Minibinder design against an HPt domain-containing protein

The binder covers a helical surface of an HPt domain-containing protein from unclassified Paracoccaceae, where a run of charged side chains lies beside several exposed aromatic rings. All structures and outcomes here are computed predictions, and nothing has been measured in a laboratory.

Target sequence: MTIVTMMERKECVEIDQAQLFQQFNLQADRDRHDLIFDVVEDIARILGRAETQYLKTDYDDLRDSLDSVVTLGRQFGFGHLSRFAQDVKCCVDGNDLVAVSSTFQRLLRVGEQSLFAIWDMPIYS

Starting binder sequence: SEEEFLELREELKEEFIEDLKEILRIFAEIIEEADPEDLIEVHEARHEKTNEAFDEFREQREELKKAFQ

The 69-residue binder meets the target with two helices. Helix 1 runs from target Asp29 and Arg30 across target Tyr124, Trp119 and Phe116. Helix 2 starts at target Leu55 and Lys56, passes target Glu51, Gly48 and Arg45, and ends near target Phe37 and Asp34. Every substitution is in the binder, and each variant is made from and compared with the running best, initially the starting design.

1. Lys13Met+Ile40Asp makes predicted binding far weaker. In the running best, binder Lys13 lies against target Trp119 and Tyr124, and binder Ile40 against target Leu55 and Lys56. The variant cannot be placed reliably on the target, so its contacts are unknown. A carboxylate beside a leucine is a plausible cost, but the two effects cannot be separated, and neither substitution is kept.

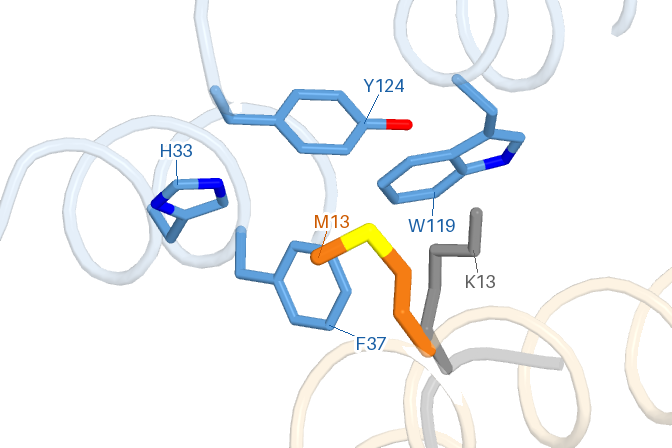
Lys13Met with target His33, Phe37, Trp119 and Tyr124, showing the old side chain in gray, the new one in orange and target residues in blue. Dashes in these pictures mark polar contacts in a single prediction; only those that persist from model to model count as bonds in the text.

2. Arg9Ile leaves computed binding about the same. The arginine forms a salt bridge with target Asp29 and rests on target His33, whereas the isoleucine meets target Phe37. The nonpolar contact may make up for the lost charge pair. The running best keeps Arg9.

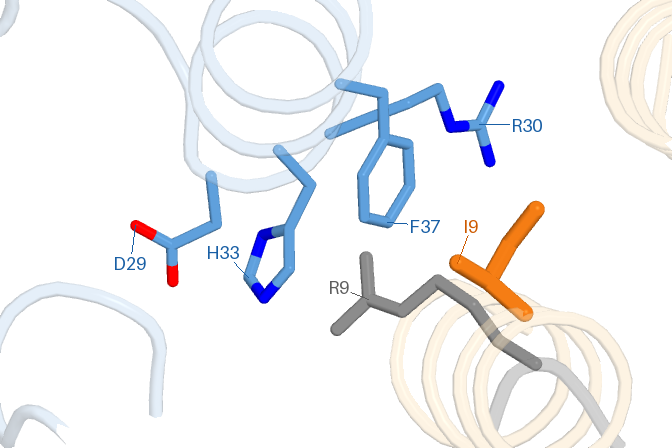
Arg9Ile with target Asp29, Arg30, His33 and Phe37.

3. With Asn51Lys+Arg61Lys, computed binding goes down sharply. Binder Asn51 hydrogen-bonds to target Arg45, while binder Arg61 pairs with target Asp34 and leans on target Phe37. No dependable arrangement of the complex emerges for the variant. Putting a positive charge in place of the neutral partner of an arginine may be the problem, although Arg61Lys could contribute. Both are dropped.

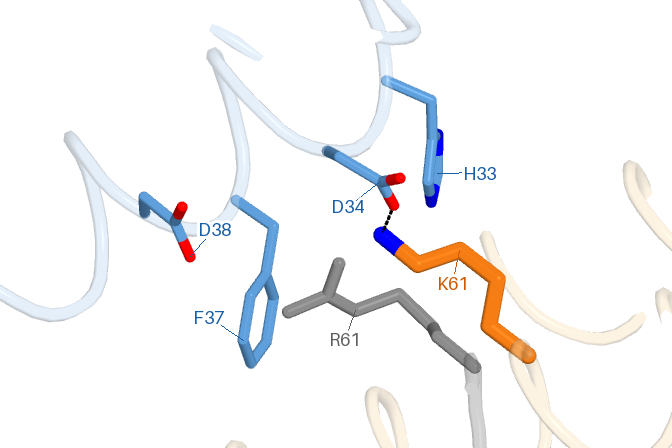
Arg61Lys with target His33, Asp34, Phe37 and Asp38.

4. Lys66Glu is predicted to have little effect on binding and is not kept. Neither side chain holds a lasting contact with the target, which probably explains why the charge can be reversed. Elsewhere, binder Arg9 gains a hydrogen bond to target His33, without evident benefit.

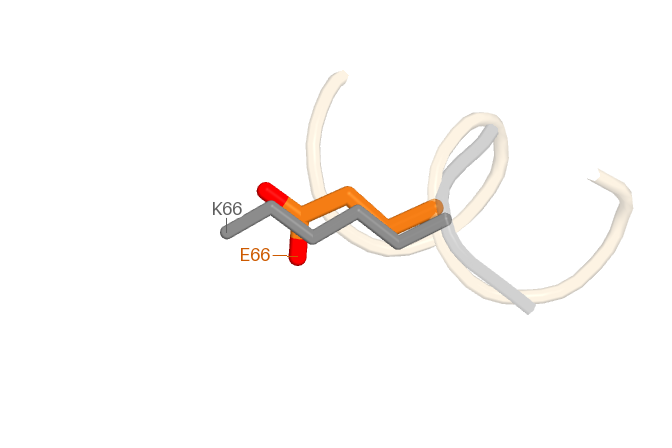
Lys66Glu, with no target residue near enough to draw.

5. Glu63Ala is about level with the running best by the score. Neither the glutamate nor the alanine engages the target consistently, so shortening this side chain appears to take nothing from the interface. The starting design remains the running best.

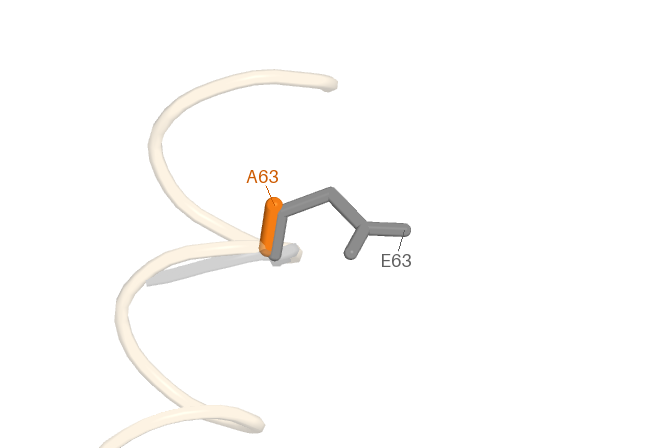
Glu63Ala, with no target residue within drawing range.

6. Glu44Arg is predicted to impair binding. The glutamate sits against target Thr52 and forms a salt bridge with target Lys56, and the arginine instead brings a positive charge close to that lysine. Turning attraction into repulsion is the likely cause. Farther away, binder Glu2 and Phe5 lose target Arg30, and binder Arg9 loses target Asp29. The binder keeps Glu44.

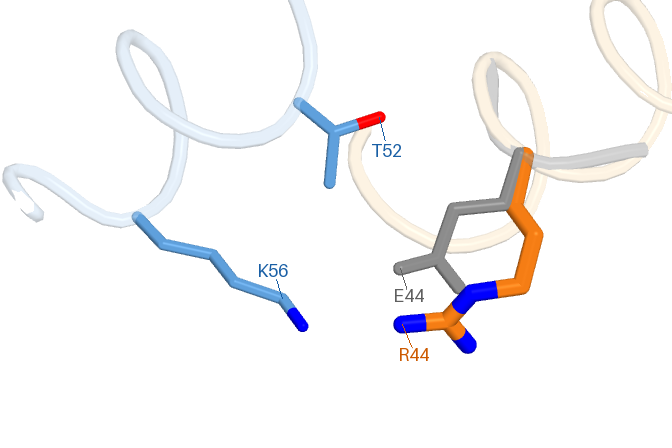
Glu44Arg with target Thr52 and Lys56.

7. Ala28Glu+Leu39Ile is expected to enhance affinity, and the variant becomes the running best. Binder Ile39 reaches target Leu55, where the leucine it replaces has no persistent contact. Binder position 28 stays out of the interface with either residue. Extra nonpolar cover for target Leu55 is a reasonable explanation, but neither substitution is tested alone, so the gain belongs to the pair.

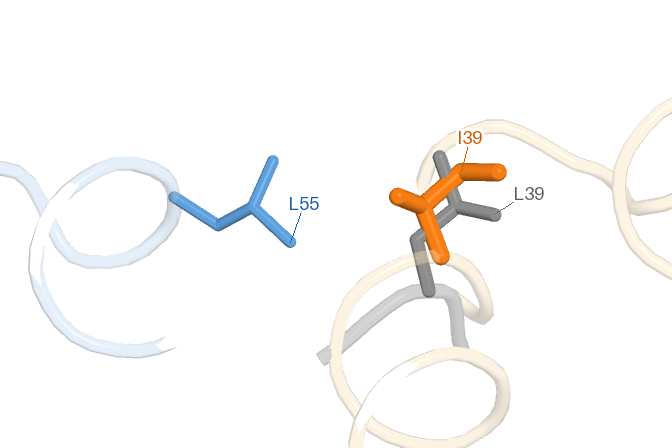
Leu39Ile with target Leu55.

8. His43Phe is far inferior by the score and is discarded. Both rings lie against target Glu51 and Leu55, but phenylalanine cannot make the histidine's hydrogen bond to the glutamate. Nearby, binder His47 loses its hydrogen bonds to target Glu51 and the target Gly48 backbone, and gains contact with target Arg45. This site seems to need a polar group, and a ring without one may also unsettle the next turn of the helix.

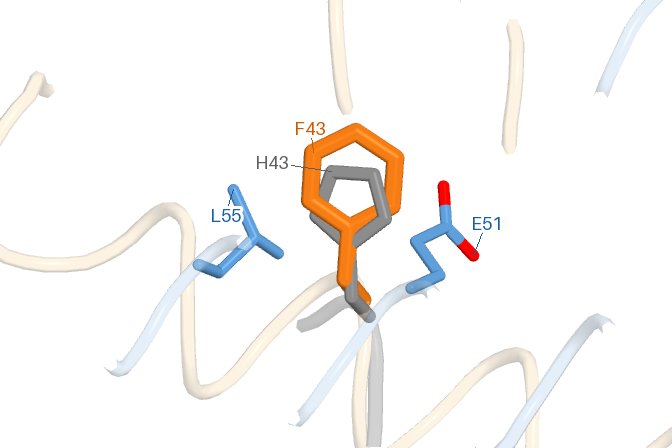
His43Phe with target Glu51 and Leu55.

9. For Leu20Phe+Ile40Phe, predicted binding is weaker. Binder Phe20 keeps the contact with target Phe116 and adds target Leu115, while binder Phe40 stays on target Lys56 but trades target Leu55 for Thr52. Binder Glu44 exchanges its salt bridge with target Lys56 for a hydrogen bond to target Thr52, and binder Lys13 and Ile17 lose target Tyr124 and Phe116, respectively. One or both bulky rings may displace useful neighbours. Neither is carried forward.

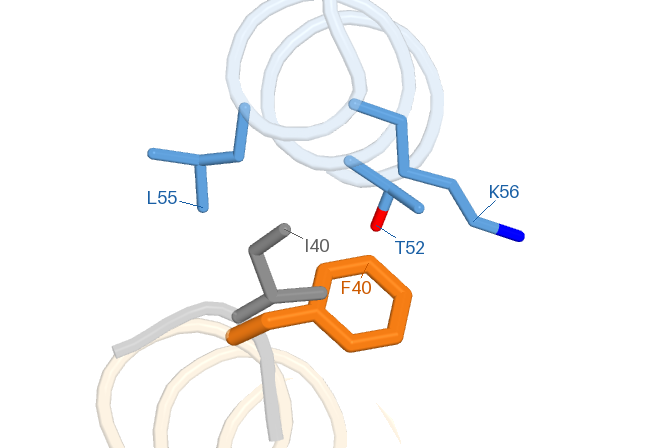
Ile40Phe with target Thr52, Leu55 and Lys56.

10. Pro36Glu+Phe57Ala leaves expected affinity essentially unchanged. Binder position 36 has no regular target partner before or after, and Ala57 only grazes target Phe37, which the phenylalanine covers. Binder Phe16 now meets that ring, perhaps compensating. Helix 1 also gives up contacts with target Asp29 and Arg30 and makes new ones with target Asp31 and His33. The running best stands.

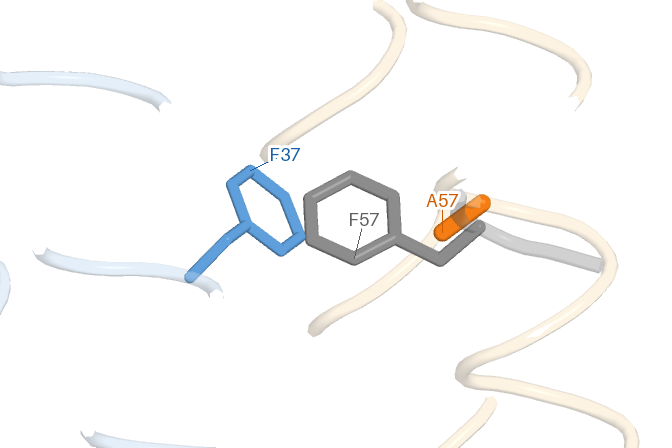
Phe57Ala with target Phe37.

11. Phe5Asp+Phe57Asp is expected to reduce affinity. At binder position 5, a salt bridge replaces the ring's contact with target Arg30. Binder Asp57 still touches target Phe37 but carries its negative charge close to target Glu41, and binder Arg9 loses target Asp29 and His33. Since alanine is tolerated at position 57 in variant 10, the added charge may matter more than the missing ring, though Phe5Asp could share the cost. The pair is not kept.

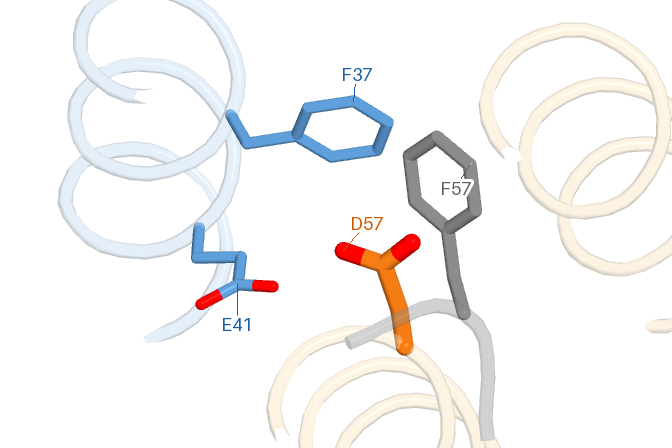
Phe57Asp with target Phe37 and Glu41.

12. With His47Asn, computed binding goes up, and the substitution joins the running best. Both residues sit against target Gly48 and hydrogen-bond to its backbone. The histidine also bonds to target Glu51, whereas the asparagine bonds to target Thr52. The smaller amide may fit more comfortably over the glycine, while target Glu51 still has binder His43 and Arg46 as partners.

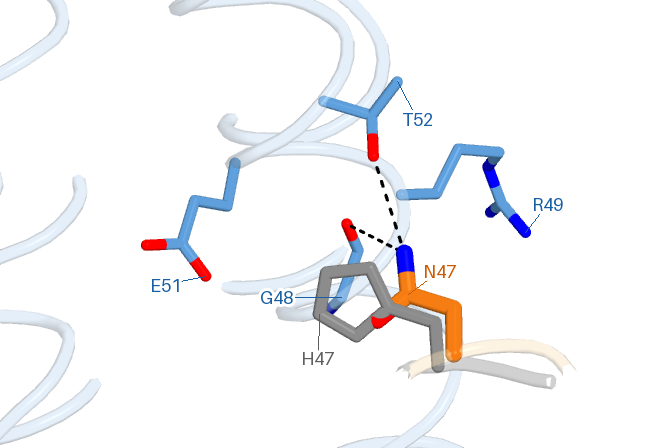
His47Asn with target Gly48, Arg49, Glu51 and Thr52.

13. Leu20Ile makes no appreciable difference to predicted binding. Either isomer rests on target Phe116, suggesting that this spot accepts a medium-sized aliphatic side chain wherever it branches. The running best retains Leu20.

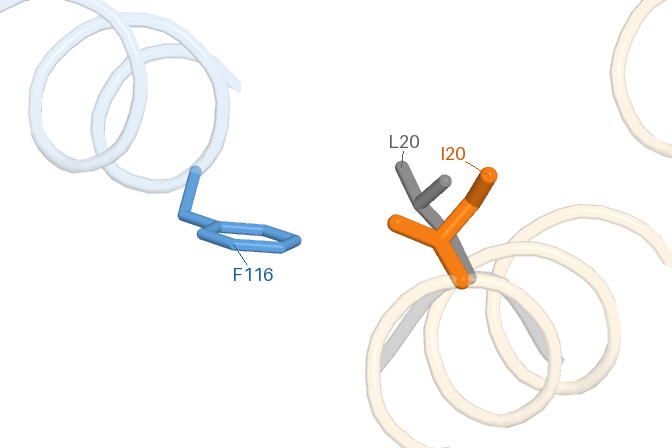
Leu20Ile with target Phe116.

14. Ile17Val+Arg61Leu is inferior by the score and is set aside. Binder Val17 keeps the isoleucine's contacts with target Phe116 and Trp119, using a smaller side chain. Binder Leu61 lacks the arginine's salt bridge to target Asp34 and its contact with target Phe37, and only brushes target His33 and Asp34. Binder Phe54 and Arg58 pick up target Phe37, apparently without making up the difference. Either substitution could be responsible.

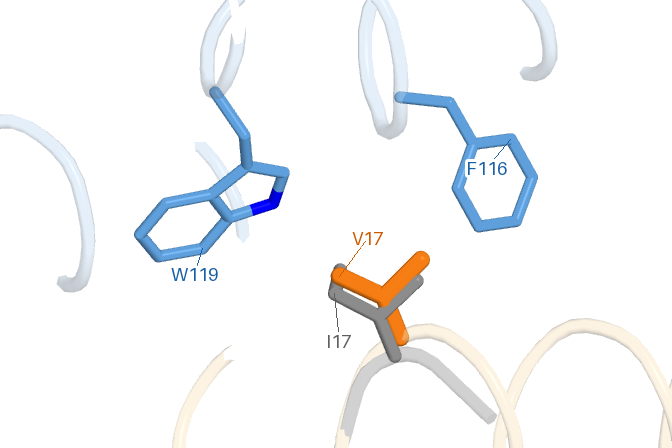
Ile17Val with target Phe116 and Trp119.

15. With Leu6His+Leu24Val, computed binding holds roughly steady. Binder position 6 loses its marginal contact with target Asp29, and the shorter Val24 still reaches target Glu112 but no longer target Phe116. Binder Glu10 gains a contact with target Tyr124. The losses may be minor or offset by that gain, and neither substitution is adopted.

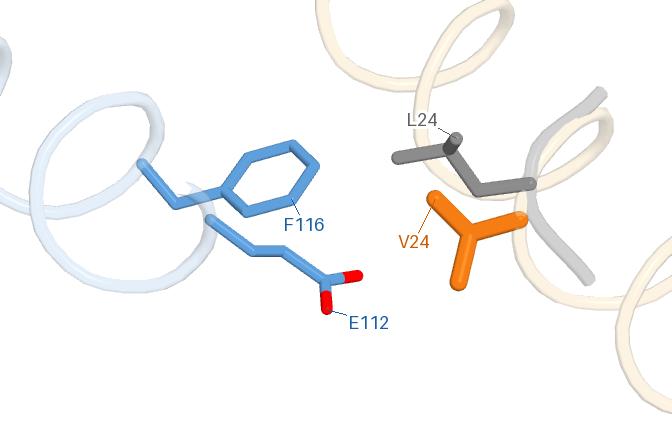
Leu24Val with target Glu112 and Phe116.

16. Leu6Lys is predicted to improve binding and enters the running best. Where the leucine hardly reaches target Asp29, the lysine lies against it. A long, positive side chain plausibly suits this acidic spot, although no salt bridge between the two is modelled. The backbone of binder Phe68 also gains a hydrogen bond to target Arg30, which may contribute.

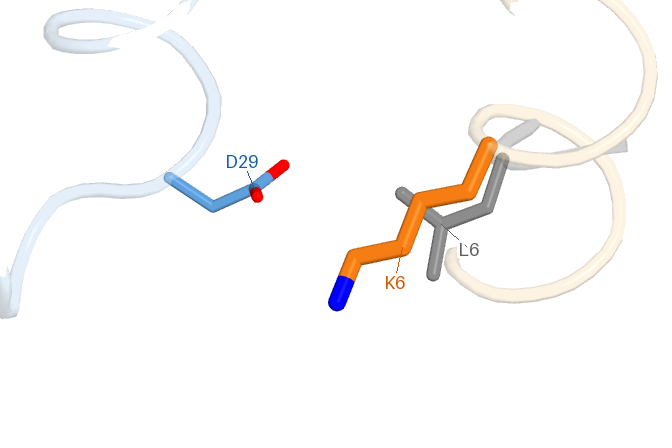
Leu6Lys with target Asp29.

17. Lys13Arg is expected to leave affinity much as it is. The arginine preserves the lysine's contacts with target Trp119 and Tyr124, adds a hydrogen bond to that tyrosine and reaches target Phe37. The contacts do not explain why these additions bring no gain. The binder keeps Lys13.

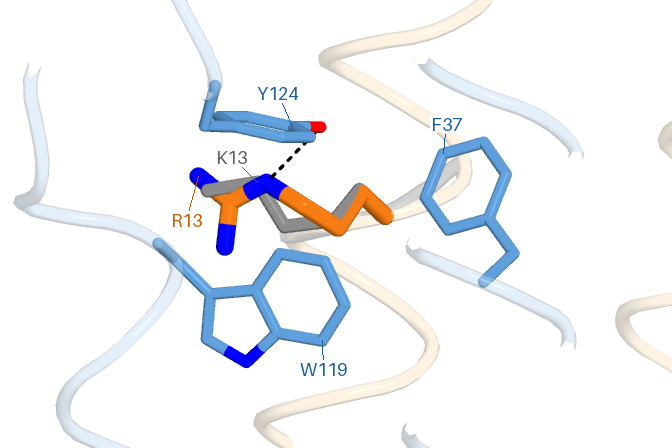
Lys13Arg with target Phe37, Trp119 and Tyr124.

The best design overall carries Leu6Lys+Ala28Glu+Leu39Ile+His47Asn. Its predicted binding is far stronger than that of the starting design, and its interface is modelled with confidence.

Final binder sequence: SEEEFKELREELKEEFIEDLKEILRIFEEIIEEADPEDIIEVHEARNEKTNEAFDEFREQREELKKAFQ

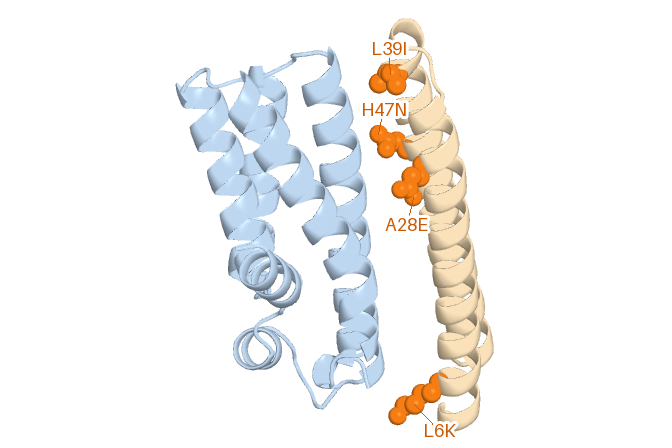
The whole final complex, with the target in pale blue, the binder in pale orange and the side chains that differ from the start as orange spheres.

On helix 2, the predictions favor closely matched polar side chains: histidine at binder position 43 to bond with target Glu51, a compact amide at 47 for the target Gly48 backbone and Thr52, and an acid at 44 opposite target Lys56. Support for aliphatic residues at binder positions 39 and 40 over target Leu55, asparagine at 51 beside target Arg45, and arginine at 61 beside target Phe37 comes only from paired substitutions. Binder Phe54 and the salt bridges of binder Arg46, Asp55, Arg58 and Lys65 also line the interface, but their contributions are untested.

On helix 1, the predictions favor lysine at binder position 6 near target Asp29. They are consistent with a long basic side chain at binder position 13 over target Trp119 and Tyr124, and medium-sized aliphatic residues at 17, 20 and 24 around target Phe116. They disfavor a positive charge at binder position 44 and a ring that cannot hydrogen-bond at 43. Less certainly, they argue against like charges facing target Arg45 or Glu41, and against an acidic or bulky aromatic residue at binder position 40.